# Fitting a nanobody to molybdenum cofactor biosynthesis protein B

An aspartate in a loop of molybdenum cofactor biosynthesis protein B offers a negative charge in a site that also presents exposed backbone and hydrophobic side chains. The starting nanobody meets this site with its CDR2 and CDR3 loops.

Target sequence: MAEFQGLNLAVLTVSDSRTHANDSSGQYLVDQALAAGHGVSARHLIPDDVYLMRALVSRWIADPEINVVLITGGTGFHERDSTPEALVPLFDKQVDGFGEEFRRLSAAEIGSSTIQSRARAGLANHTLIFSLPGSTGACRTGWEGILLHQLDNRHRPCNFSQLARRKPDRDLTPIDIQLPLDPPLTDRGHGHADGE

Starting nanobody: QVQLVESGGGLVQAGGSLRLSCAASERTLSDYNVGWFRQAPGKEREFVAAIVGFDGSTDYADSVKGRFTISRDNNKNTISLQMNSLKPEDTAVYYCAASRIYRDQSDASNYTHWGQGTQVTVSS

All structures and outcomes here come from computed predictions of the interface, not from measurements. Residues are numbered sequentially along each chain, not by an antibody scheme. Each step modifies the running best, and its substitutions carry forward only if the prediction improves.

## Step 1: R100V/Y102L

Q: In CDR3, Arg100 forms a salt bridge with target Asp63, while Tyr102 rests against target Leu34 and shares a backbone hydrogen bond with target Val40. What does R100V/Y102L do?

A: Predicted affinity is lower, and the variant cannot be placed reliably. Losing the charge, the aromatic ring or both could be responsible.

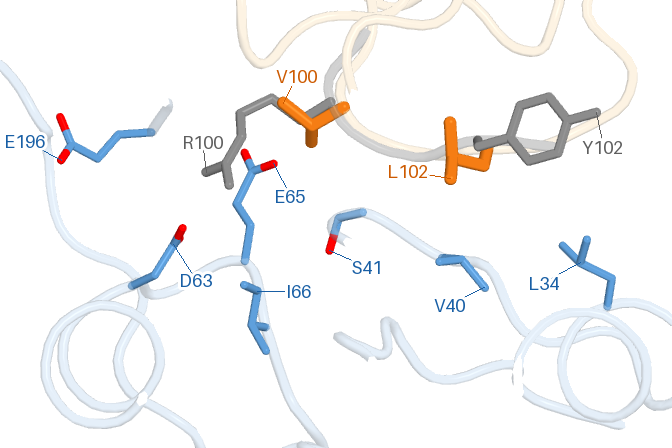
R100V/Y102L overlaid on the earlier pose near target Leu34, Val40 and Asp63, with old side chains gray, new ones orange and target residues blue. The close-ups each come from a single predicted structure, whose polar contacts are dashed; the discussion ignores those that don't recur across predictions.

## Step 2: F54L

Q: Phe54 in CDR2 lies against target Val40, Ala42 and Arg43. How does F54L, which keeps it hydrophobic, fare?

A: It is predicted to weaken binding, and no dependable pose emerges. Leucine probably covers this patch less well than a broad, flat ring.

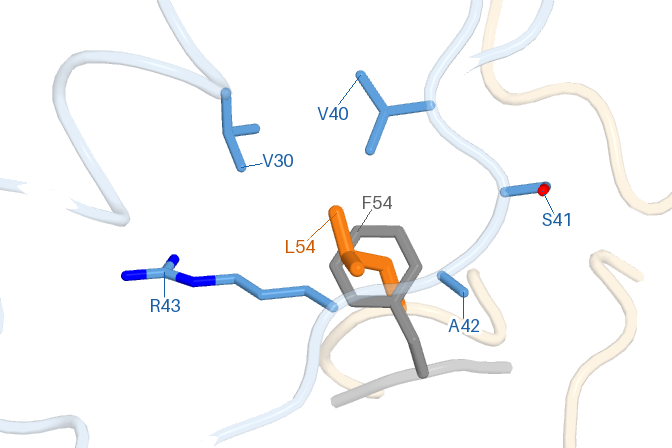
F54L with target Val40, Ala42 and Arg43.

## Step 3: R27Y/S30E

Q: Neither Arg27 nor Ser30 in CDR1 touches the target consistently. What follows from R27Y/S30E?

A: The pair lowers predicted affinity and leaves the binding mode uncertain. The contacts do not explain why, though the loop does become more negative.

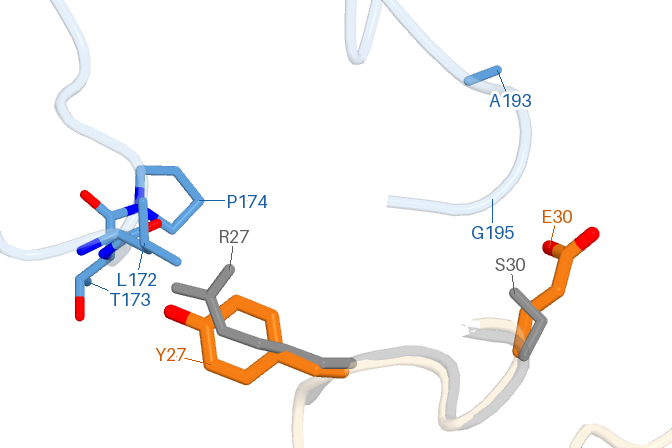
R27Y/S30E overlaid on the earlier pose, with target Leu172, Thr173 and Pro174.

## Step 4: R100N

Q: R100N puts a neutral amide where the binder's arginine pairs with target Asp63. Which way does the prediction move?

A: Toward weaker binding, without a trustworthy pose. Asparagine can form hydrogen bonds, but it is short and uncharged, so it probably cannot replace the salt bridge.

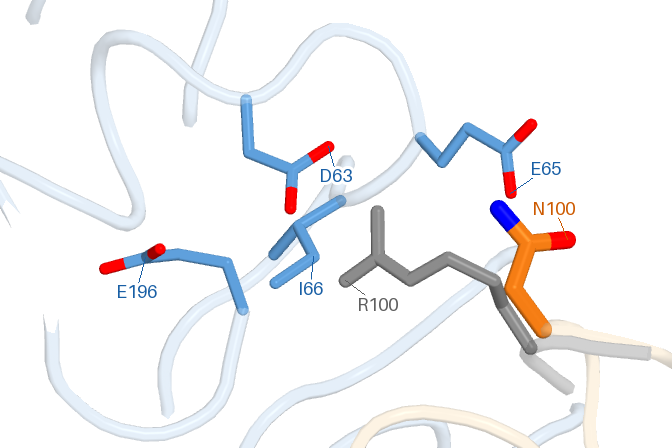
R100N overlaid on the earlier pose, with target Asp63 and Glu65.

## Step 5: D31R

Q: Asp31 in CDR1 has no lasting partner on the target. What happens when D31R reverses its charge?

A: Predicted affinity is lower. The complex is too uncertain to show where the arginine goes, and no lost contact accounts for the result.

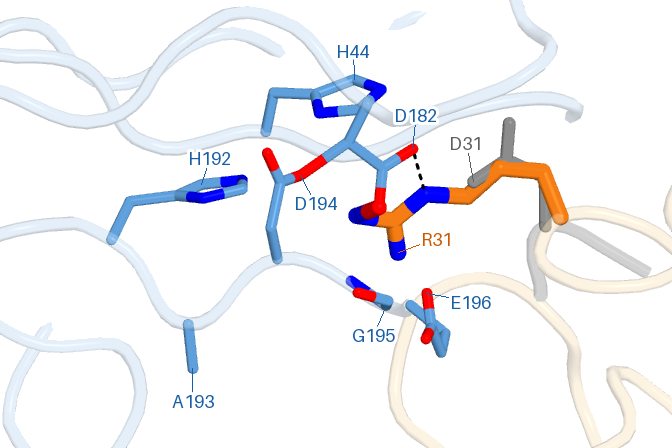
D31R with target His44, Asp194 and Glu196.

## Step 6: D31Q/R103S

Q: Arg103 in CDR3 hydrogen-bonds to the backbone of target Gly37 and His38 and lies over target Gly39. What does D31Q/R103S do by changing it along with the binder's unengaged Asp31?

A: Binding is predicted to weaken, with no clear placement. Serine is probably too short to reach that backbone, although the effect of Gln31 cannot be separated out.

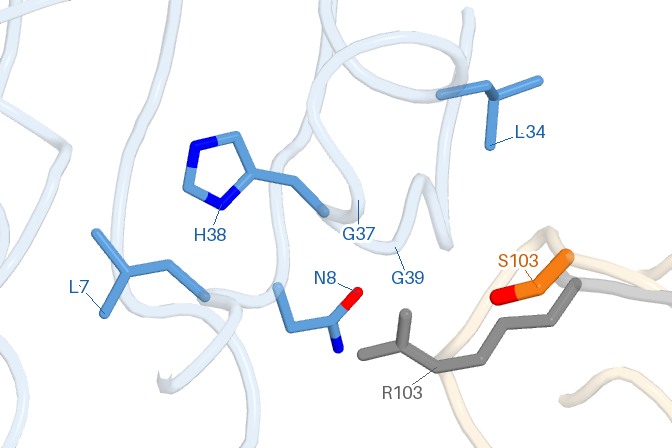
R103S with target Gly37, His38 and Gly39.

## Step 7: D31W/F54V/R100H/R103T

Q: D31W/F54V/R100H/R103T replaces the binder's free Asp31, its ring on target Val40, and its arginines at target Asp63 and Gly37. What is the combined effect?

A: Predicted affinity is lower, and the pose is unresolved. Three contacting side chains shrink at once, so no single substitution can be blamed.

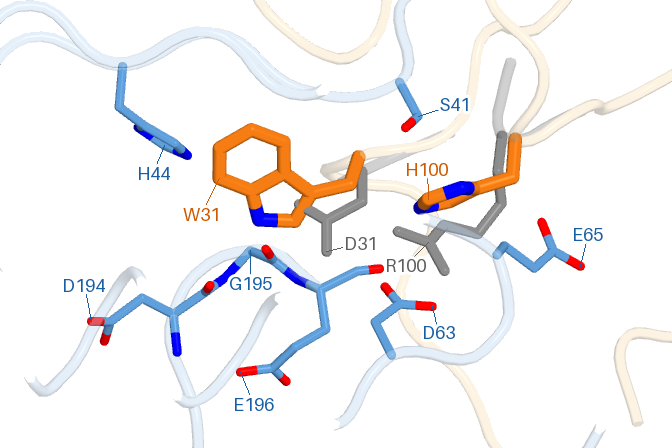
D31W/R100H overlaid on the earlier pose, with target His44, Asp63 and Glu65.

## Step 8: R103T

Q: What does R103T do alone, exchanging the arginine that reaches target Gly37, His38 and Gly39 for a small polar residue?

A: It is predicted to weaken binding, and yields no reliable complex. This isolates position 103, where arginine's length and several hydrogen-bond donors likely suit the target's backbone carbonyls.

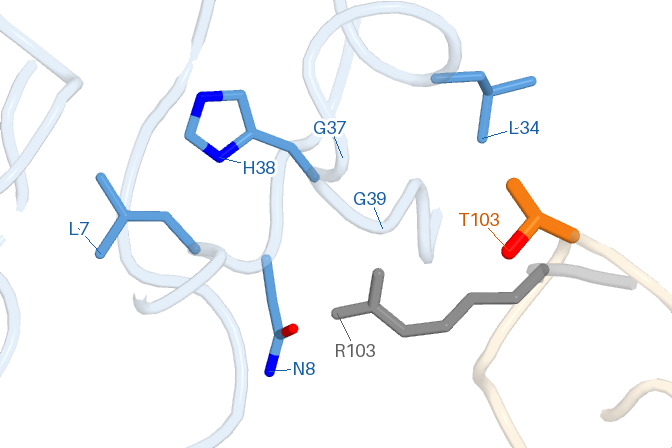
R103T overlaid on the earlier pose, with target Gly37, His38 and Gly39.

## Step 9: D31E/R103Y

Q: D31E/R103Y lengthens the binder's unpaired acid and puts a ring where its Arg103 meets target Gly37 through Gly39. How does it compare?

A: Its predicted affinity is lower and its placement doubtful. Tyrosine's bulk may be no substitute for arginine's hydrogen bonding, but this step does not separate the two changes.

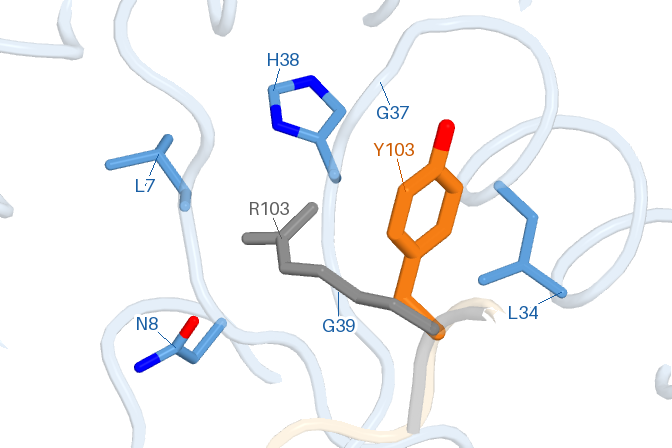
R103Y overlaid on the earlier pose, with target Gly37, His38 and Gly39.

## Step 10: D31T/F54Y/R100N/Y102S

Q: Binder Phe54, Arg100 and Tyr102 touch target Ala42, Asp63 and Leu34 respectively, among others, while binder Asp31 is free. What comes of D31T/F54Y/R100N/Y102S?

A: The set is predicted to weaken binding, leaving no credible pose. R100N was already unfavorable alone, so this says little about the other three.

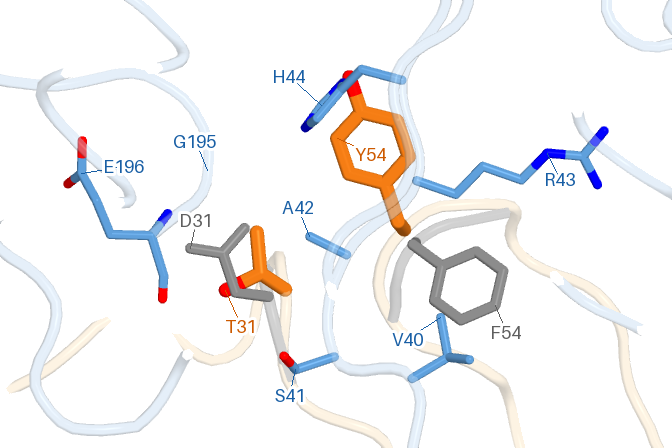
D31T/F54Y overlaid on the earlier pose, with target Val40, Arg43 and His44.

## Step 11: R100I

Q: R100I offers target Asp63 a branched hydrocarbon in place of its salt-bridge partner. What is the result?

A: Predicted affinity is lower, with the geometry unsettled. Polar and hydrophobic replacements have now each scored worse alone, suggesting that arginine's charge, reach or both matter.

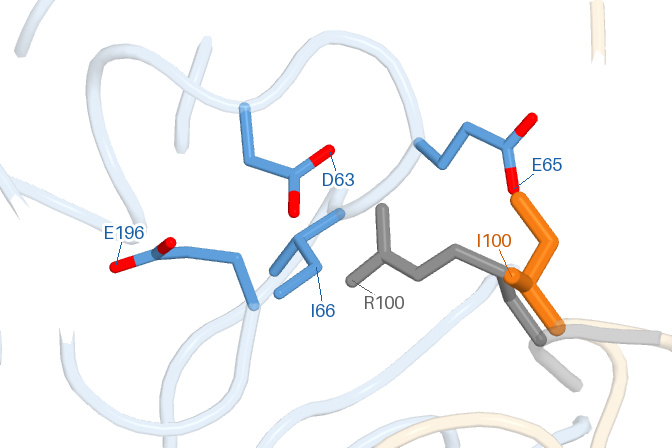
R100I overlaid on the earlier pose, with target Asp63 and Glu65.

## Step 12: D31E/I101V

Q: Ile101 in CDR3 sits against target Asn8 and Gly39, and binder Asp31 lacks a steady partner. What does D31E/I101V do by lengthening the acid and trimming the isoleucine?

A: Predicted affinity is higher, and this variant replaces the starting design as the running best. The pose shifts, Glu31 forms a salt bridge with target Arg59, and Val101 keeps isoleucine's contacts. The acid's longer reach may help, as may the smaller valine, but neither is tested alone.

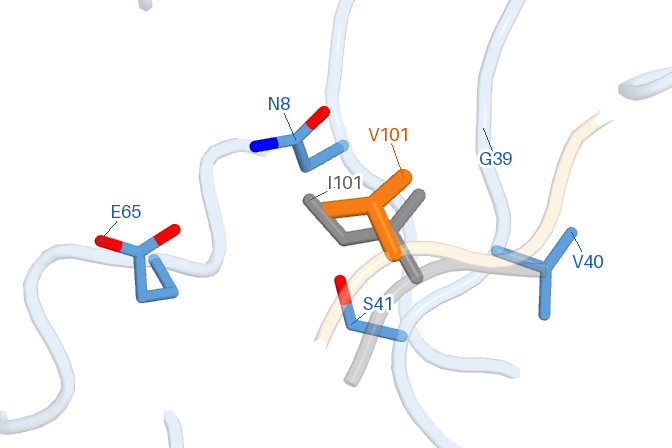
I101V with target Asn8 and Gly39.

## Step 13: E31D/R103Y/D104G/Q105E

Q: Binder Glu31 pairs with target Arg59, and binder Arg103 now engages target Asn8, Gly37 and Gly39. Asp104 and Gln105 in CDR3 have no stable contacts. How does E31D/R103Y/D104G/Q105E fare?

A: Predicted affinity is far lower, and the nanobody has no convincing placement. Losing Arg103 is a plausible cause given step 8, though the shorter acid or a more flexible, glycine-containing loop could contribute.

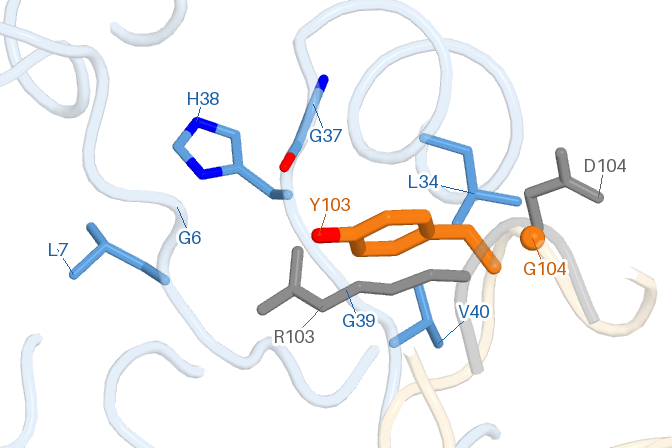
R103Y/D104G overlaid on the earlier pose, with target Leu34, Gly37 and Gly39.

## Step 14: Q105E

Q: What does Q105E do by itself, adding a negative charge at a binder position with no steady hold on the target?

A: It is predicted to strengthen binding and joins the running best. Glu105 finds no lasting partner either, so contacts do not explain the gain. The previous step's loss probably came from its other substitutions.

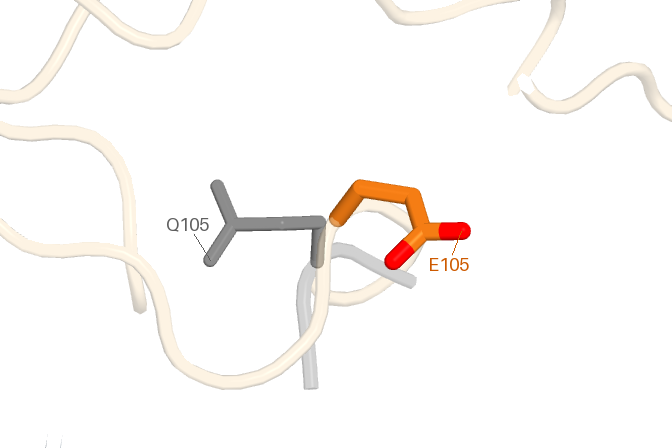
Q105E, with no target residue near enough to draw.

## Step 15: D104K

Q: Binder Asp104 also makes no consistent contact. What happens when D104K flips its charge?

A: Predicted affinity is higher, so the lysine stays. It just grazes target Leu34. Its long hydrocarbon stem may suit that neighbor better than a short acid does, but so light a contact is a tentative explanation.

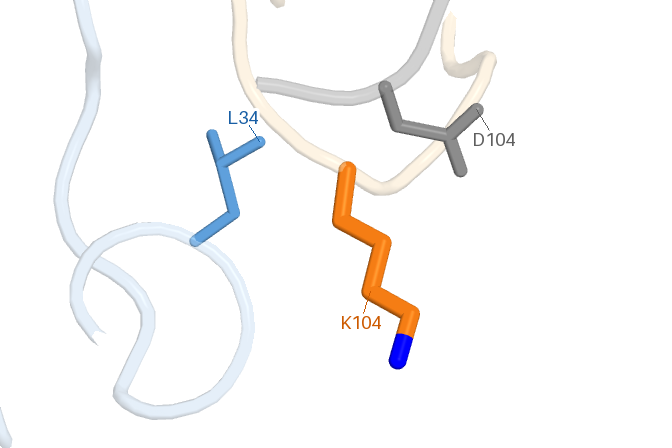
D104K with target Leu34.

## Step 16: E31D/N33S/G53N/S109E

Q: Gly53 in CDR2 brushes target Pro184. Binder Glu31 has by now lost its steady salt bridge, and Asn33 in CDR1 and Ser109 in CDR3 are also unengaged. What does E31D/N33S/G53N/S109E bring?

A: Binding is predicted to strengthen, and all four substitutions carry forward. Asn53 hydrogen-bonds to the backbone of target Ser41, Asp31 lightly touches target Arg59, and Lys104 settles against target Leu34. Binder Phe54 loses a backbone hydrogen bond to target Leu185, and binder Asp55 no longer rests on that residue. The new amide contact may outweigh these losses, but no variant isolates it.

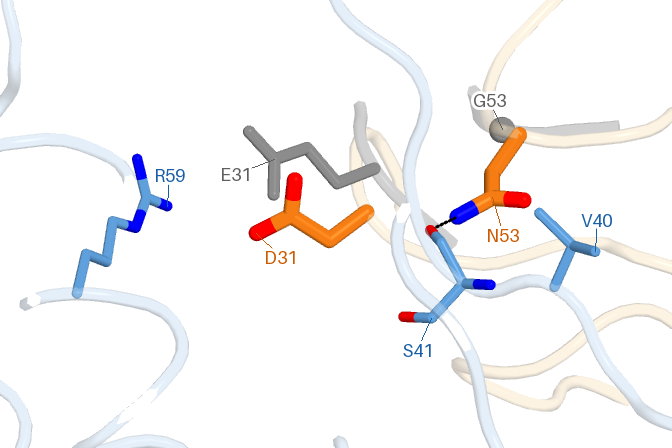
E31D/G53N with target Val40, Ser41 and Arg59.

## Step 17: F54M/R100K

Q: Binder Phe54 now covers target Val30, Val40, Ala42 and Arg43. Binder Arg100 pairs with target Asp63, leans on target Glu65 and hydrogen-bonds through its backbone to target Ser41. What does F54M/R100K do, preserving hydrophobicity and charge?

A: Predicted affinity is far lower, no reliable pose remains, and the pair is discarded. Methionine lacks the flat ring and lysine the forked guanidinium group, so shape probably matters at one or both positions.

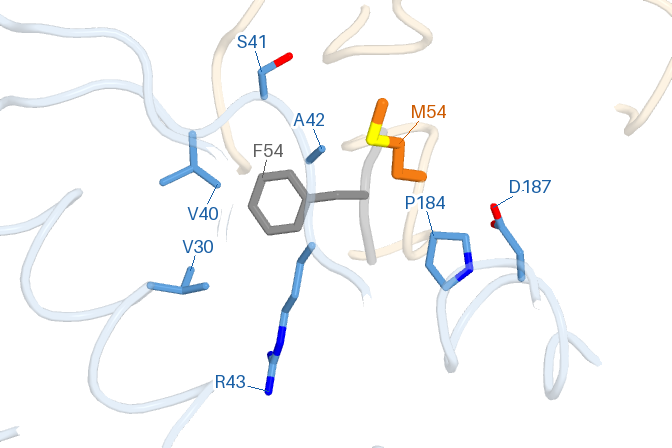
F54M overlaid on the earlier pose, with target Val30, Val40, Ala42 and Arg43.

## The resulting design

The overall best is the design from step 16. It differs from the start by N33S/G53N/I101V/D104K/Q105E/S109E, with position 31 back at aspartate. Its predicted affinity is far higher than the starting nanobody's, although confidence in its modelled interface is only moderate.

Final nanobody: QVQLVESGGGLVQAGGSLRLSCAASERTLSDYSVGWFRQAPGKEREFVAAIVNFDGSTDYADSVKGRFTISRDNNKNTISLQMNSLKPEDTAVYYCAASRVYRKESDAENYTHWGQGTQVTVSS

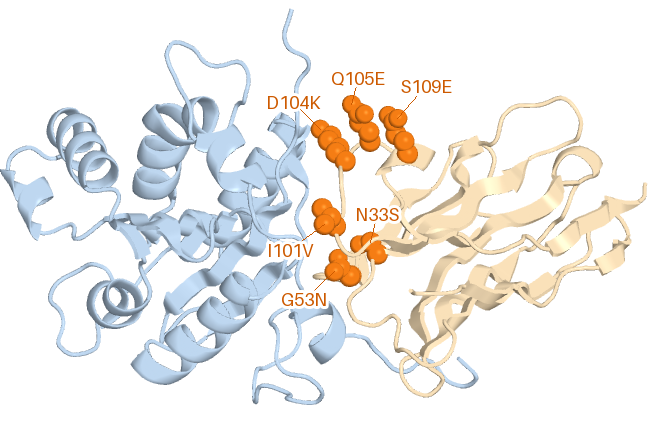
The whole final complex, with the target pale blue, the binder pale orange and side chains that differ from the start as orange spheres.

## What this target wants from a binder

The predictions favor keeping three binder side chains: an aromatic Phe54 over target Val30, Val40, Ala42 and Arg43; a long, positive Arg100 at target Asp63; and Arg103, donating hydrogen bonds to target Asn8 and the backbone of target Gly37. Every single substitution tried at these positions lowers predicted affinity. Binder Tyr102 adds packing against target Leu34 and a backbone hydrogen bond with target Val40, but it is only replaced alongside other residues, so the case for its ring is less direct.

Around this core, the favored design has a compact Val101 against target Asn8 and Gly39, an Asn53 amide at the backbone of target Ser41, Lys104 beside target Leu34, and Glu105 without a steady partner. Only the last two are shown to help individually. Binder position 31 is acidic in every running best, and arginine there is disfavored.

The predictions argue against shrinking Phe54, shortening or neutralizing Arg100 or Arg103, and assuming that similar chemistry is enough, as F54M/R100K shows. They favor preserving this core and adjusting the residues beside it.